A tryptophan, with its broad indole ring, was the most distinctive residue of the largely helical site examined here. The target was a pyrin domain-containing protein from Salmoninae, the salmon and trout subfamily, and the binder was a nanobody. All structures and binding effects described here were inferred by computation, not observed.

Target, possibly one domain of the full protein: MIIVVFHCLDVSRSYNAWIGILRRLLATLEELVTDELKMFQWFLNQNVLEGFSSIPSSRLENADRQDTVDKMVETYGPEGAVKISLEILRKMDQNNLAENLIICP

Starting nanobody: QVQLQESGGGLVQAGGSLRLSCAASGSSISTYAVGWYRQAPGKQRELVAVIVVGFTNYADSVKGRFTISRDNAKNTVYLQMDSLRPEDTAVYYCNAADAYRGGADYWGQGTQVTVSS

Backbone model:
Amino acid sequence: MIIVVFHCLDVSRSYNAWIGILRRLLATLEELVTDELKMFQWFLNQNVLEGFSSIPSSRLENADRQDTVDKMVETYGPEGAVKISLEILRKMDQNNLAENLIICP
Amino acid sequence: QVQLQESGGGLVQAGGSLRLSCAASGSSISTYAVGWYRQAPGKQRELVAVIVVGFTNYADSVKGRFTISRDNAKNTVYLQMDSLRPEDTAVYYCNAADAYRGGADYWGQGTQVTVSS
């Protein structure tokens, strides 16, 4: 996984990199059908992901895919949101989506 | 459609402070990427601060002096400018674009900031 150090980039490059991450995360969650999105959100609520605090159910209630990305990036920051998404996708056996999310081509 | 209006510019002595506002109307910009740009006479417009969900950053020339923030209840983004220098003199513009979907950018008309020695 490529970790982008946003504070080391100039403001224009970091902005473009961050927009790319948001769009890639959203595109990844848009590949999930409704039941899969609910499972993804269930993992975010569970205290079983090493190194990540859970997101309370109230914060994810009726969350669509974009809301879910918003909550992940607000809670975990740019690197954390990608890391936790990869962990959850792999736990869901969504290995193709996990590979597509990896930023390093 | 989003319409942006900057305010809060003016004349200030070096070392002083100003707070710029970028008020949005038409639609919420809570999920938008918002940037503050400035353009001094004879120079290219430059990005000085950006706020996106989960991320803020600044041009090196303003780090530690400028702070961008967002108030979603007022549909407004702010630029707090402290320790102002004559080199900060410019027209300041806000720009907003949908962070997730892309599409057209929206620009305000600008507000003049003048810092005297």

Residues are numbered sequentially along each chain, not by an antibody scheme. In the starting model, the binder's CDR2 loop lay against the target's Trp18, while Ala33 of CDR1 touched the target's Tyr15. From CDR3, Tyr100 reached the target's Leu22, Leu26, Gln66, Val69 and Asp70.

With V52F, the binder's engagement with the target was predicted to be severely impaired. Val52 of CDR2 had nestled against the target's Tyr15, Trp18 and Ile19, whereas the phenylalanine variant could not be placed on the target with confidence. There were thus no new contacts to inspect, but a rigid aromatic ring may have been too large for this space. The starting design was kept.

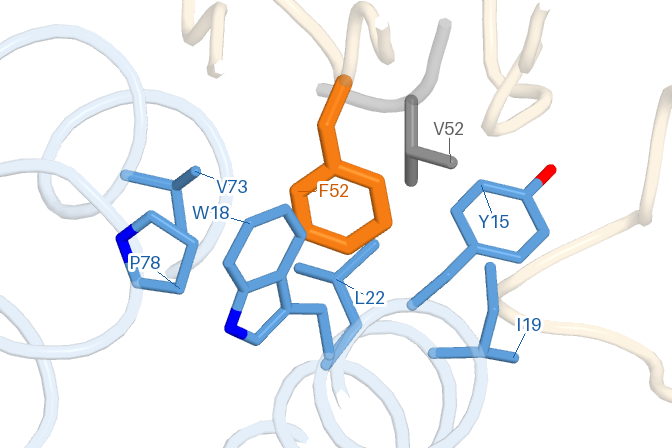
V52F near the target's Tyr15, Trp18 and Ile19, with the old side chain in gray, the new one in orange and target residues in blue. Each close-up shows one of several predicted models, with close polar atoms joined by dashes; the text counts only contacts that most of the models share.

A33P/V52L was a predicted improvement on the starting design. In CDR1, Pro33 kept alanine's contact with the target's Tyr15 and added Ile19 and Leu22. Leu52 stayed against Tyr15 and Trp18 and traded Ile19 for Leu22, although the binder's Val53 lost its backbone hydrogen bond to Trp18. Somewhat larger aliphatic groups plausibly filled this hydrophobic patch better, but neither swap could be credited separately. Both were carried forward.

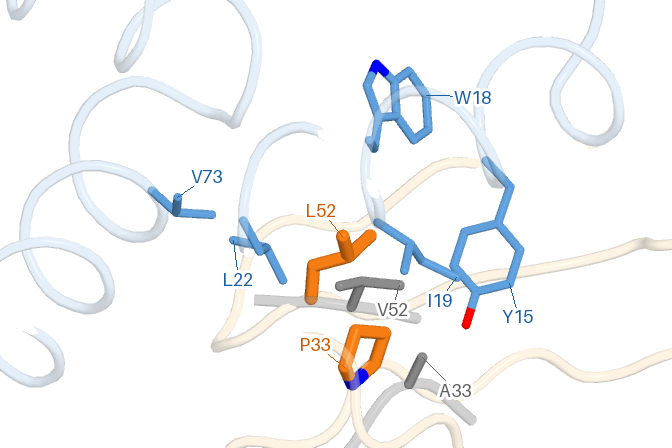
A33P/V52L beside the target's Tyr15, Trp18, Ile19 and Leu22.

The L52I variant, set against the best design so far, was modelled as an equivalent binder. Isoleucine touched the target's Tyr15, Trp18 and Leu22 just as leucine had, while the binder's Pro33 slipped off Leu22. The position apparently accepted either branching pattern at this size. Leu52 stayed.

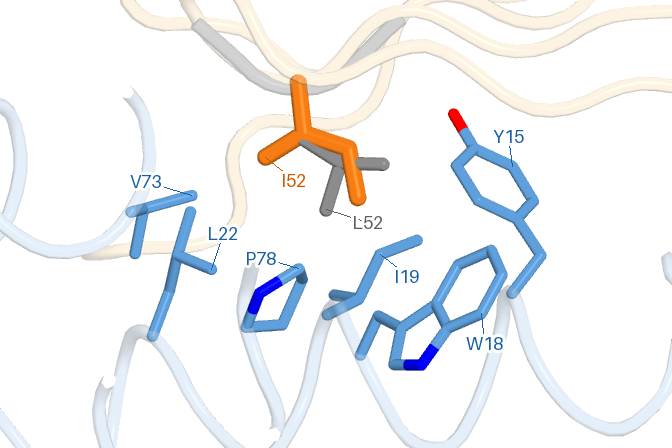
L52I with the target's Tyr15, Trp18 and Leu22.

When the binder took on A99V, its predicted engagement weakened. Ala99 of CDR3 had rested on the target's Leu22, and valine also reached Ile19 and Arg23. Elsewhere contacts shifted, with the binder's Leu52 leaving Tyr15 and Val53 leaving Asp70. The branched side chain may have nudged the binder out of its fit, a cost that added local contact could not repay. Alanine was retained.

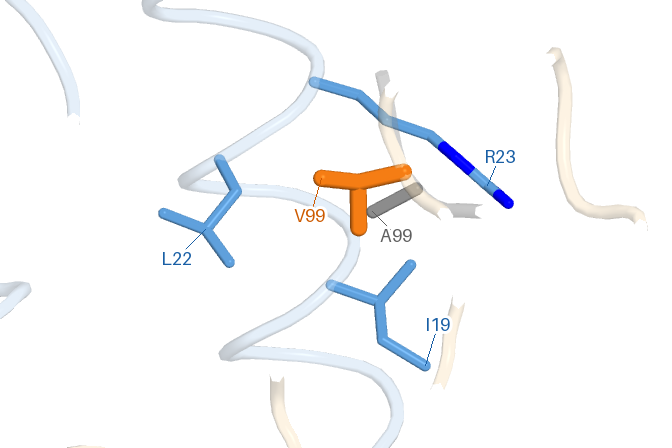
A99V facing the target's Ile19, Leu22 and Arg23.

Y58L brought no real change in predicted binding from the best design so far. Tyrosine and leucine at this CDR2 position both only grazed the target's Val11, so the aromatic ring probably contributed little. The swap was not kept.

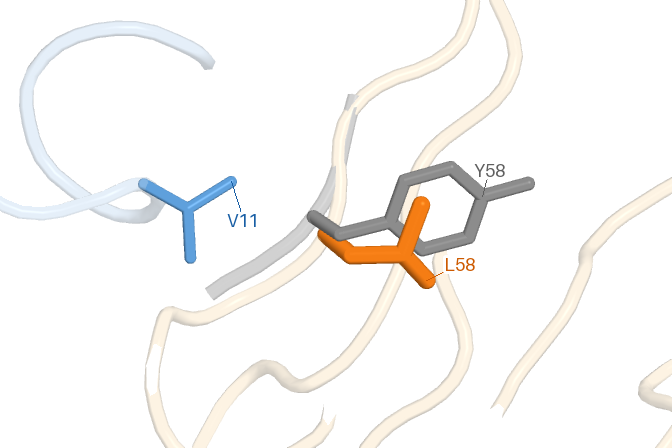
Y58L near the target's Val11.

The N57D/Y58S/R101T variant was also expected to bind about as well as the best design so far. In CDR2, Asp57 kept asparagine's contact with the target's Trp18 and added Val11, while Ser58 remained at the fringe. Neither arginine nor threonine at CDR3 position 101 held a steady contact. These peripheral positions seemed to tolerate the combined change in charge, and none of the swaps was adopted.

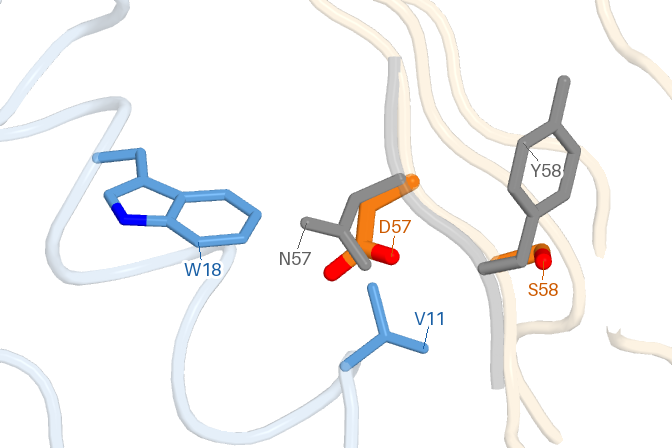
N57D/Y58S near the target's Val11 and Trp18.

With Y100W, engagement was predicted to fall sharply. Tryptophan touched the same target residues as tyrosine, namely Leu22, Leu26, Gln66, Val69 and Asp70, but lost the hydrogen bond to Asp70. The binder's Val34 also lost its backbone hydrogen bond to the target's Tyr15. The larger indole may have fitted awkwardly between the helices, though the contacts alone did not establish the cause. Tyr100 remained.

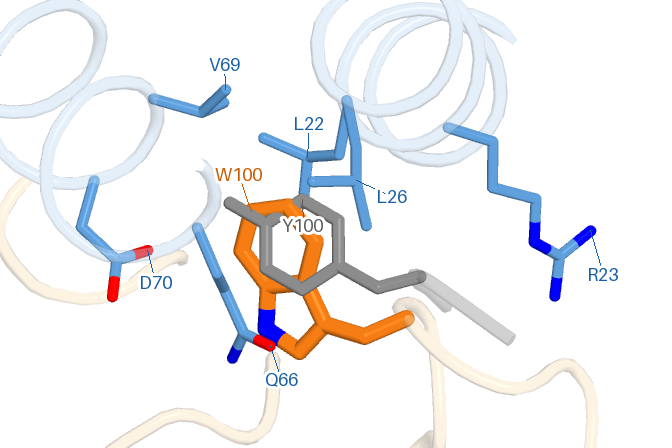
Y100W among the target's Leu22, Leu26, Gln66, Val69 and Asp70.

V53F was a computed improvement on the best design so far. Val53 of CDR2 had by then touched only the target's Asp70, whereas phenylalanine stretched across Asp70, Val73 and Glu74. The ring probably gained by covering the valine and the nonpolar stems of the acidic side chains. Amid other rearrangements, the binder's Leu52 moved from Tyr15 to Val73, and Pro33 formed a backbone hydrogen bond to Tyr15. Phe53 was carried forward.

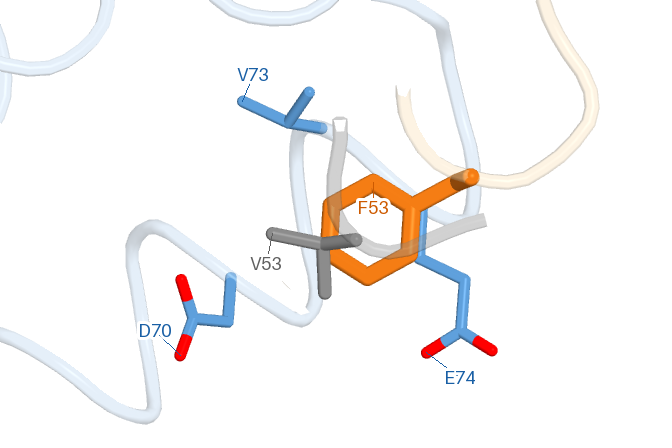
V53F against the target's Asp70, Val73 and Glu74.

The T31H/V50F variant was modelled as a binder of about equal strength to this new best design. His31 of CDR1 touched the target's Asp70, as threonine had. Phe50 of CDR2 kept valine's contacts with Val11, Tyr15 and Trp18 and added Ser14, but the binder's Asn57 lost its hydrogen bond to that serine. Gains and losses may have cancelled, and neither swap was kept.

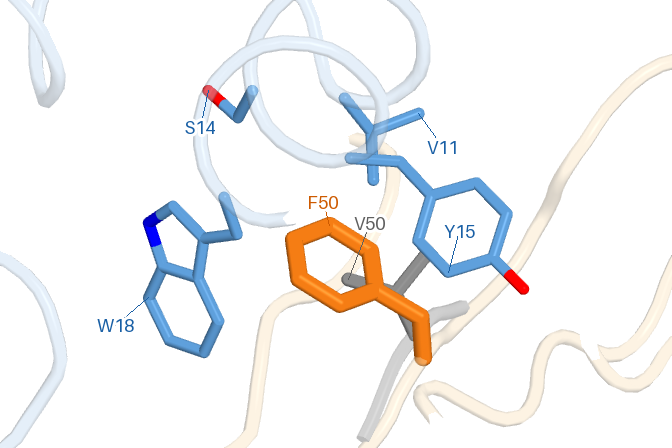
V50F beside the target's Val11, Ser14, Tyr15 and Trp18.

When the binder took on P33A/F53Y, its predicted engagement was greatly impaired. Ala33 still touched the target's Tyr15 but gave up the backbone hydrogen bond to it, along with proline's contacts with Ile19 and Leu22. Tyr53 held Val73 and Glu74 but left Asp70. Either thinner hydrophobic packing or a poorly accommodated hydroxyl could have been responsible. Pro33 and Phe53 stayed.

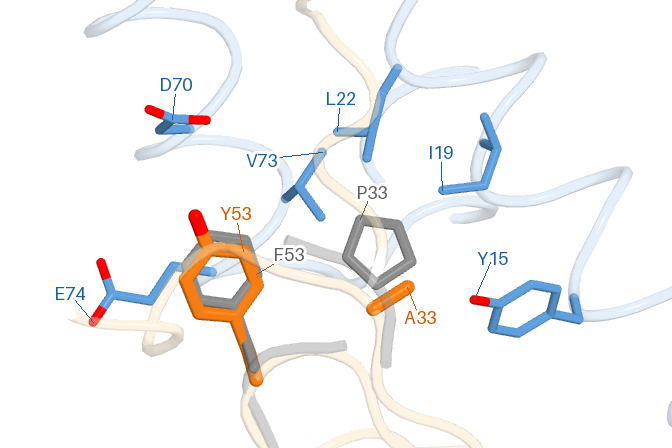
P33A/F53Y with the target's Tyr15, Ile19, Leu22, Asp70, Val73 and Glu74.

G54Q/A97V/G102D marked a predicted advance on the best design so far. Gly54 of CDR2 had made no steady contact, but glutamine formed a hydrogen bond to the backbone of the target's Glu74. In CDR3, Val97 offered Ile19 more nonpolar surface than alanine had, and Asp102 had no lasting contact where glycine had brushed Arg23. The binder's Gly35 also gained a backbone hydrogen bond to Tyr15. The new bonds and fuller packing were plausible contributors, but no swap was tested alone. All three were carried forward.

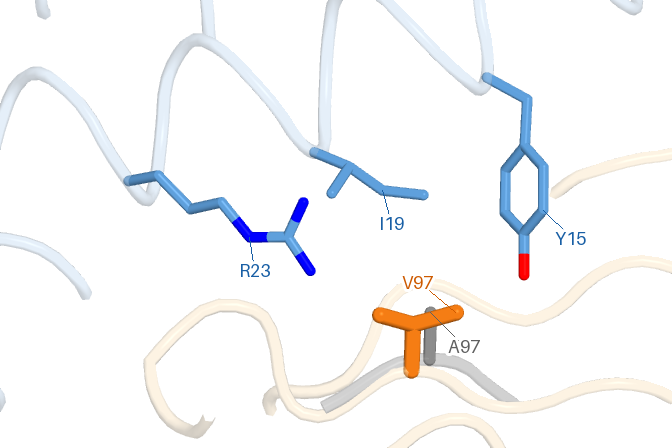
A97V near the target's Tyr15, Ile19 and Arg23.

The N95D/Y100T variant, set against that design, was computed to be a roughly equivalent binder. At the base of CDR3, Asp95 still hydrogen-bonded to the target's Tyr15 and now leaned on it, though asparagine's backbone bond was lost. Thr100 kept only Leu26 of tyrosine's partners and made no bond to Asp70. The contacts did not explain why so large a loss cost so little. Asp95 may have compensated, or excess bulk at position 100 may have mattered more than the missing bond. Neither swap was adopted.

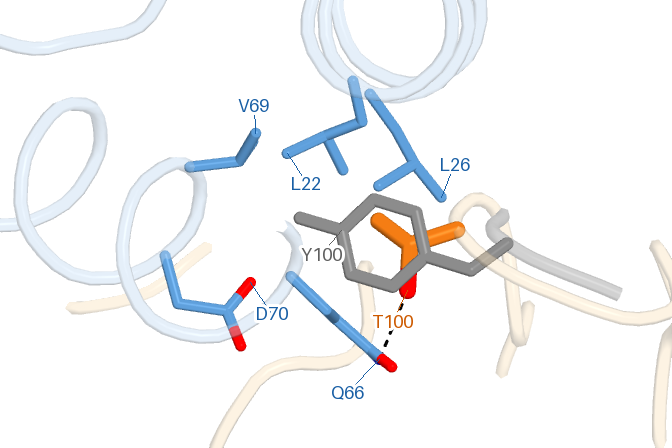
Y100T with the target's Leu22, Leu26, Gln66, Val69 and Asp70.

With P33A/V97F/Y100S, engagement was expected to be much weaker. Ala33 again retreated to a simple contact with the target's Tyr15. Phe97 reached Arg23 as well as Ile19, and Ser100 kept a hydrogen bond to Asp70 but none of tyrosine's packing. The binder's Gly35 lost its bond to Tyr15, and framework residue Leu47 left Val11 and Ser12. Both variants that removed Pro33 fared badly, which pointed to the proline without isolating it. The best design so far stood.

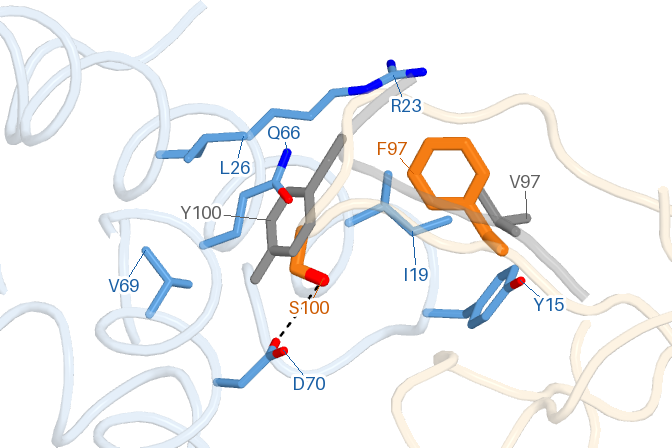
V97F/Y100S near the target's Ile19, Arg23, Leu26 and Asp70.

F55H/N57H/Y100G was a predicted regression from the best design so far. In CDR2, His55 kept phenylalanine's contacts with the target's Trp18, Gly77 and Pro78 but lost Glu74. His57 still touched Ser14, without asparagine's hydrogen bond or its contact with Val11. Gly100 merely skimmed Leu26 and Gln66, and the binder's Ala99 lost its backbone bond to Arg23. A new salt bridge from the binder's Arg101 to the target's Glu30 apparently could not offset these scattered losses, and the variant was set aside.

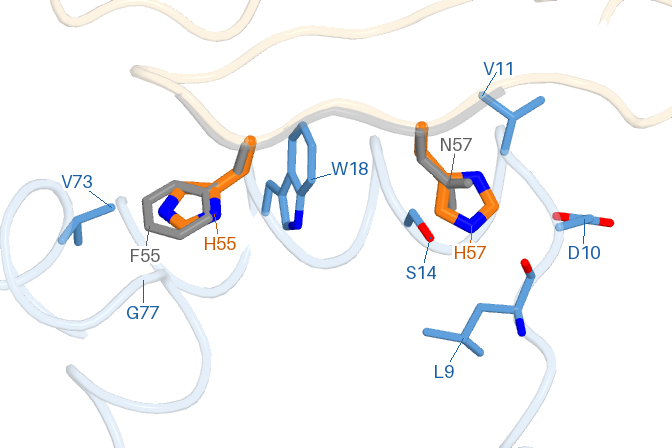
F55H/N57H near the target's Val11, Ser14, Trp18 and Gly77.

The L52V/N57S/A59G variant was likewise modelled as a weaker binder than the best design so far. Val52 held the target's Trp18 but fell short of Leu22 and Val73. Ser57 exchanged Val11 and Ser14, hydrogen bond included, for Trp18, while Gly59 only brushed Val11, as alanine had. Underfilling at position 52 was a reasonable explanation, although the other CDR2 swaps could have contributed. None was kept.

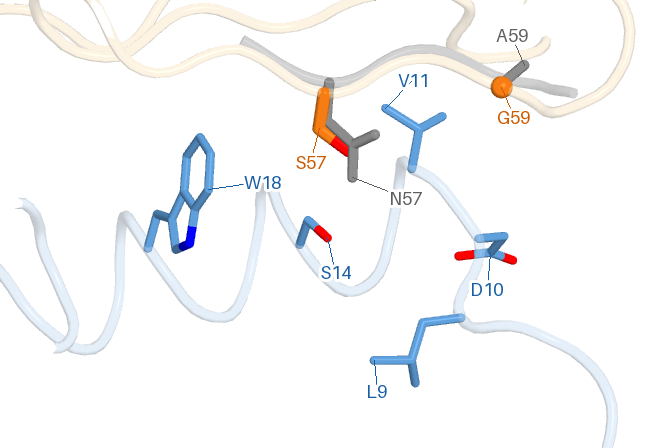
N57S/A59G near the target's Val11, Ser14 and Trp18.

When the binder took on T56V/Y58G, its predicted engagement was preserved. Before and after, CDR2 position 56 made only glancing contact with the target's Trp18, and position 58 with Val11. Even removing a whole side chain seemed to matter little at this edge. Thr56 and Tyr58 remained.

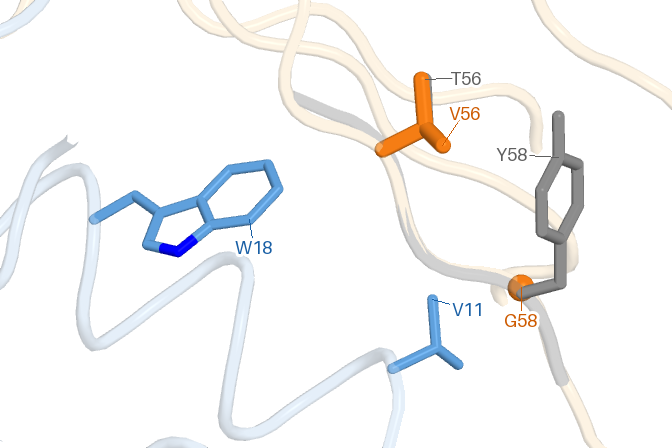
T56V/Y58G near the target's Val11 and Trp18.

F55L left predicted binding about level with the best design so far. Leucine kept the contacts with the target's Trp18 and Pro78 but gave up Glu74 and Gly77, and the binder's Leu52 lost Val73. Nonpolar cover over the tryptophan and proline appeared sufficient without an aromatic ring. Phe55 was retained.

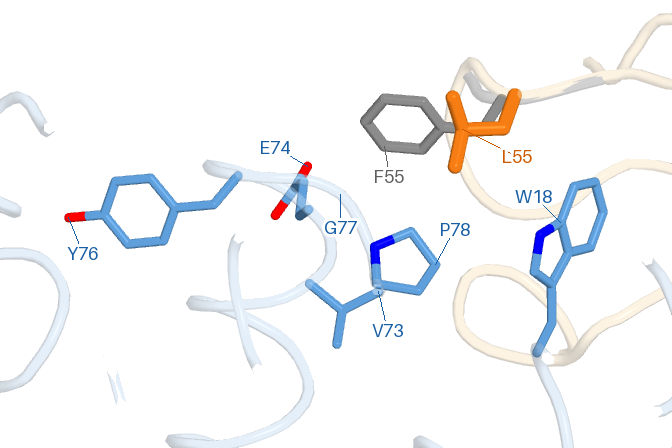
F55L with the target's Trp18, Glu74, Gly77 and Pro78.

The V50F variant, now without T31H, was computed to be equivalent to the best design so far. Phenylalanine again added the target's Ser14 to Val11, Tyr15 and Trp18. Again the binder's Asn57 lost its hydrogen bond to Ser14 and Leu47 lost Ser12. The ring seemed to fit at the expense of its neighbours, and Val50 stayed.

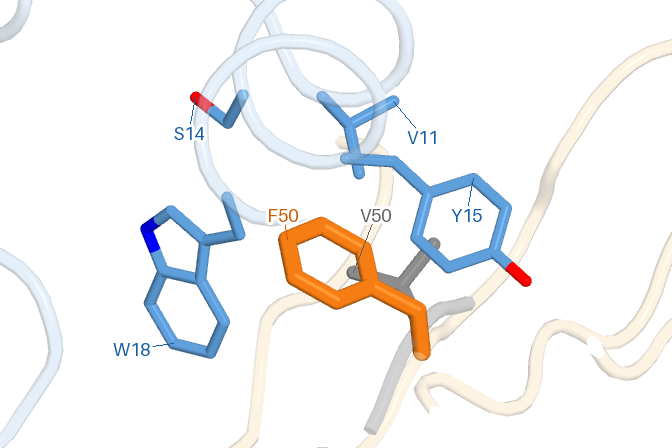
V50F against the target's Val11, Ser14, Tyr15 and Trp18.

The best design overall carried A33P, V52L, V53F, G54Q, A97V and G102D. It was predicted to bind far better than the starting nanobody, with a confidently modelled interface.

Final nanobody: QVQLQESGGGLVQAGGSLRLSCAASGSSISTYPVGWYRQAPGKQRELVAVILFQFTNYADSVKGRFTISRDNAKNTVYLQMDSLRPEDTAVYYCNAVDAYRDGADYWGQGTQVTVSS

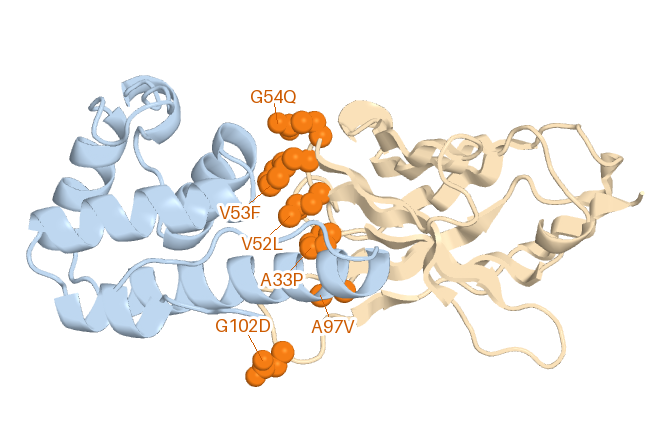
The whole final complex, with the target in pale blue, the binder in pale orange and side chains that differ from the start as orange spheres.

Against this target, the predictions favored closely fitted nonpolar side chains over Tyr15, Trp18, Ile19 and Leu22. On the binder, that meant leucine or isoleucine at 52, alanine at 99 and, on evidence from combined swaps, proline at 33 and valine at 97. Position 50 accepted valine or phenylalanine, and position 55 phenylalanine or leucine. The clearest single gain came from phenylalanine at 53, spread over the target's Asp70, Val73 and Glu74.

Hydrogen bonds surrounded this core in the favored model, linking the binder's Pro33, Gly35 and Asn95 to Tyr15, Gln54 to the Glu74 backbone, Asn57 to Ser14 and Ala99 to Arg23. Tyrosine suited position 100, bonding to the target's Asp70, although threonine was tolerated alongside Asp95. Binder positions 56 and 58 appeared to ask little. The predictions disfavored phenylalanine at 52, valine at 99 and tryptophan at 100, as well as the combinations that shrank Pro33 or Leu52. Added bulk was favored only where the target seemed to have room for it.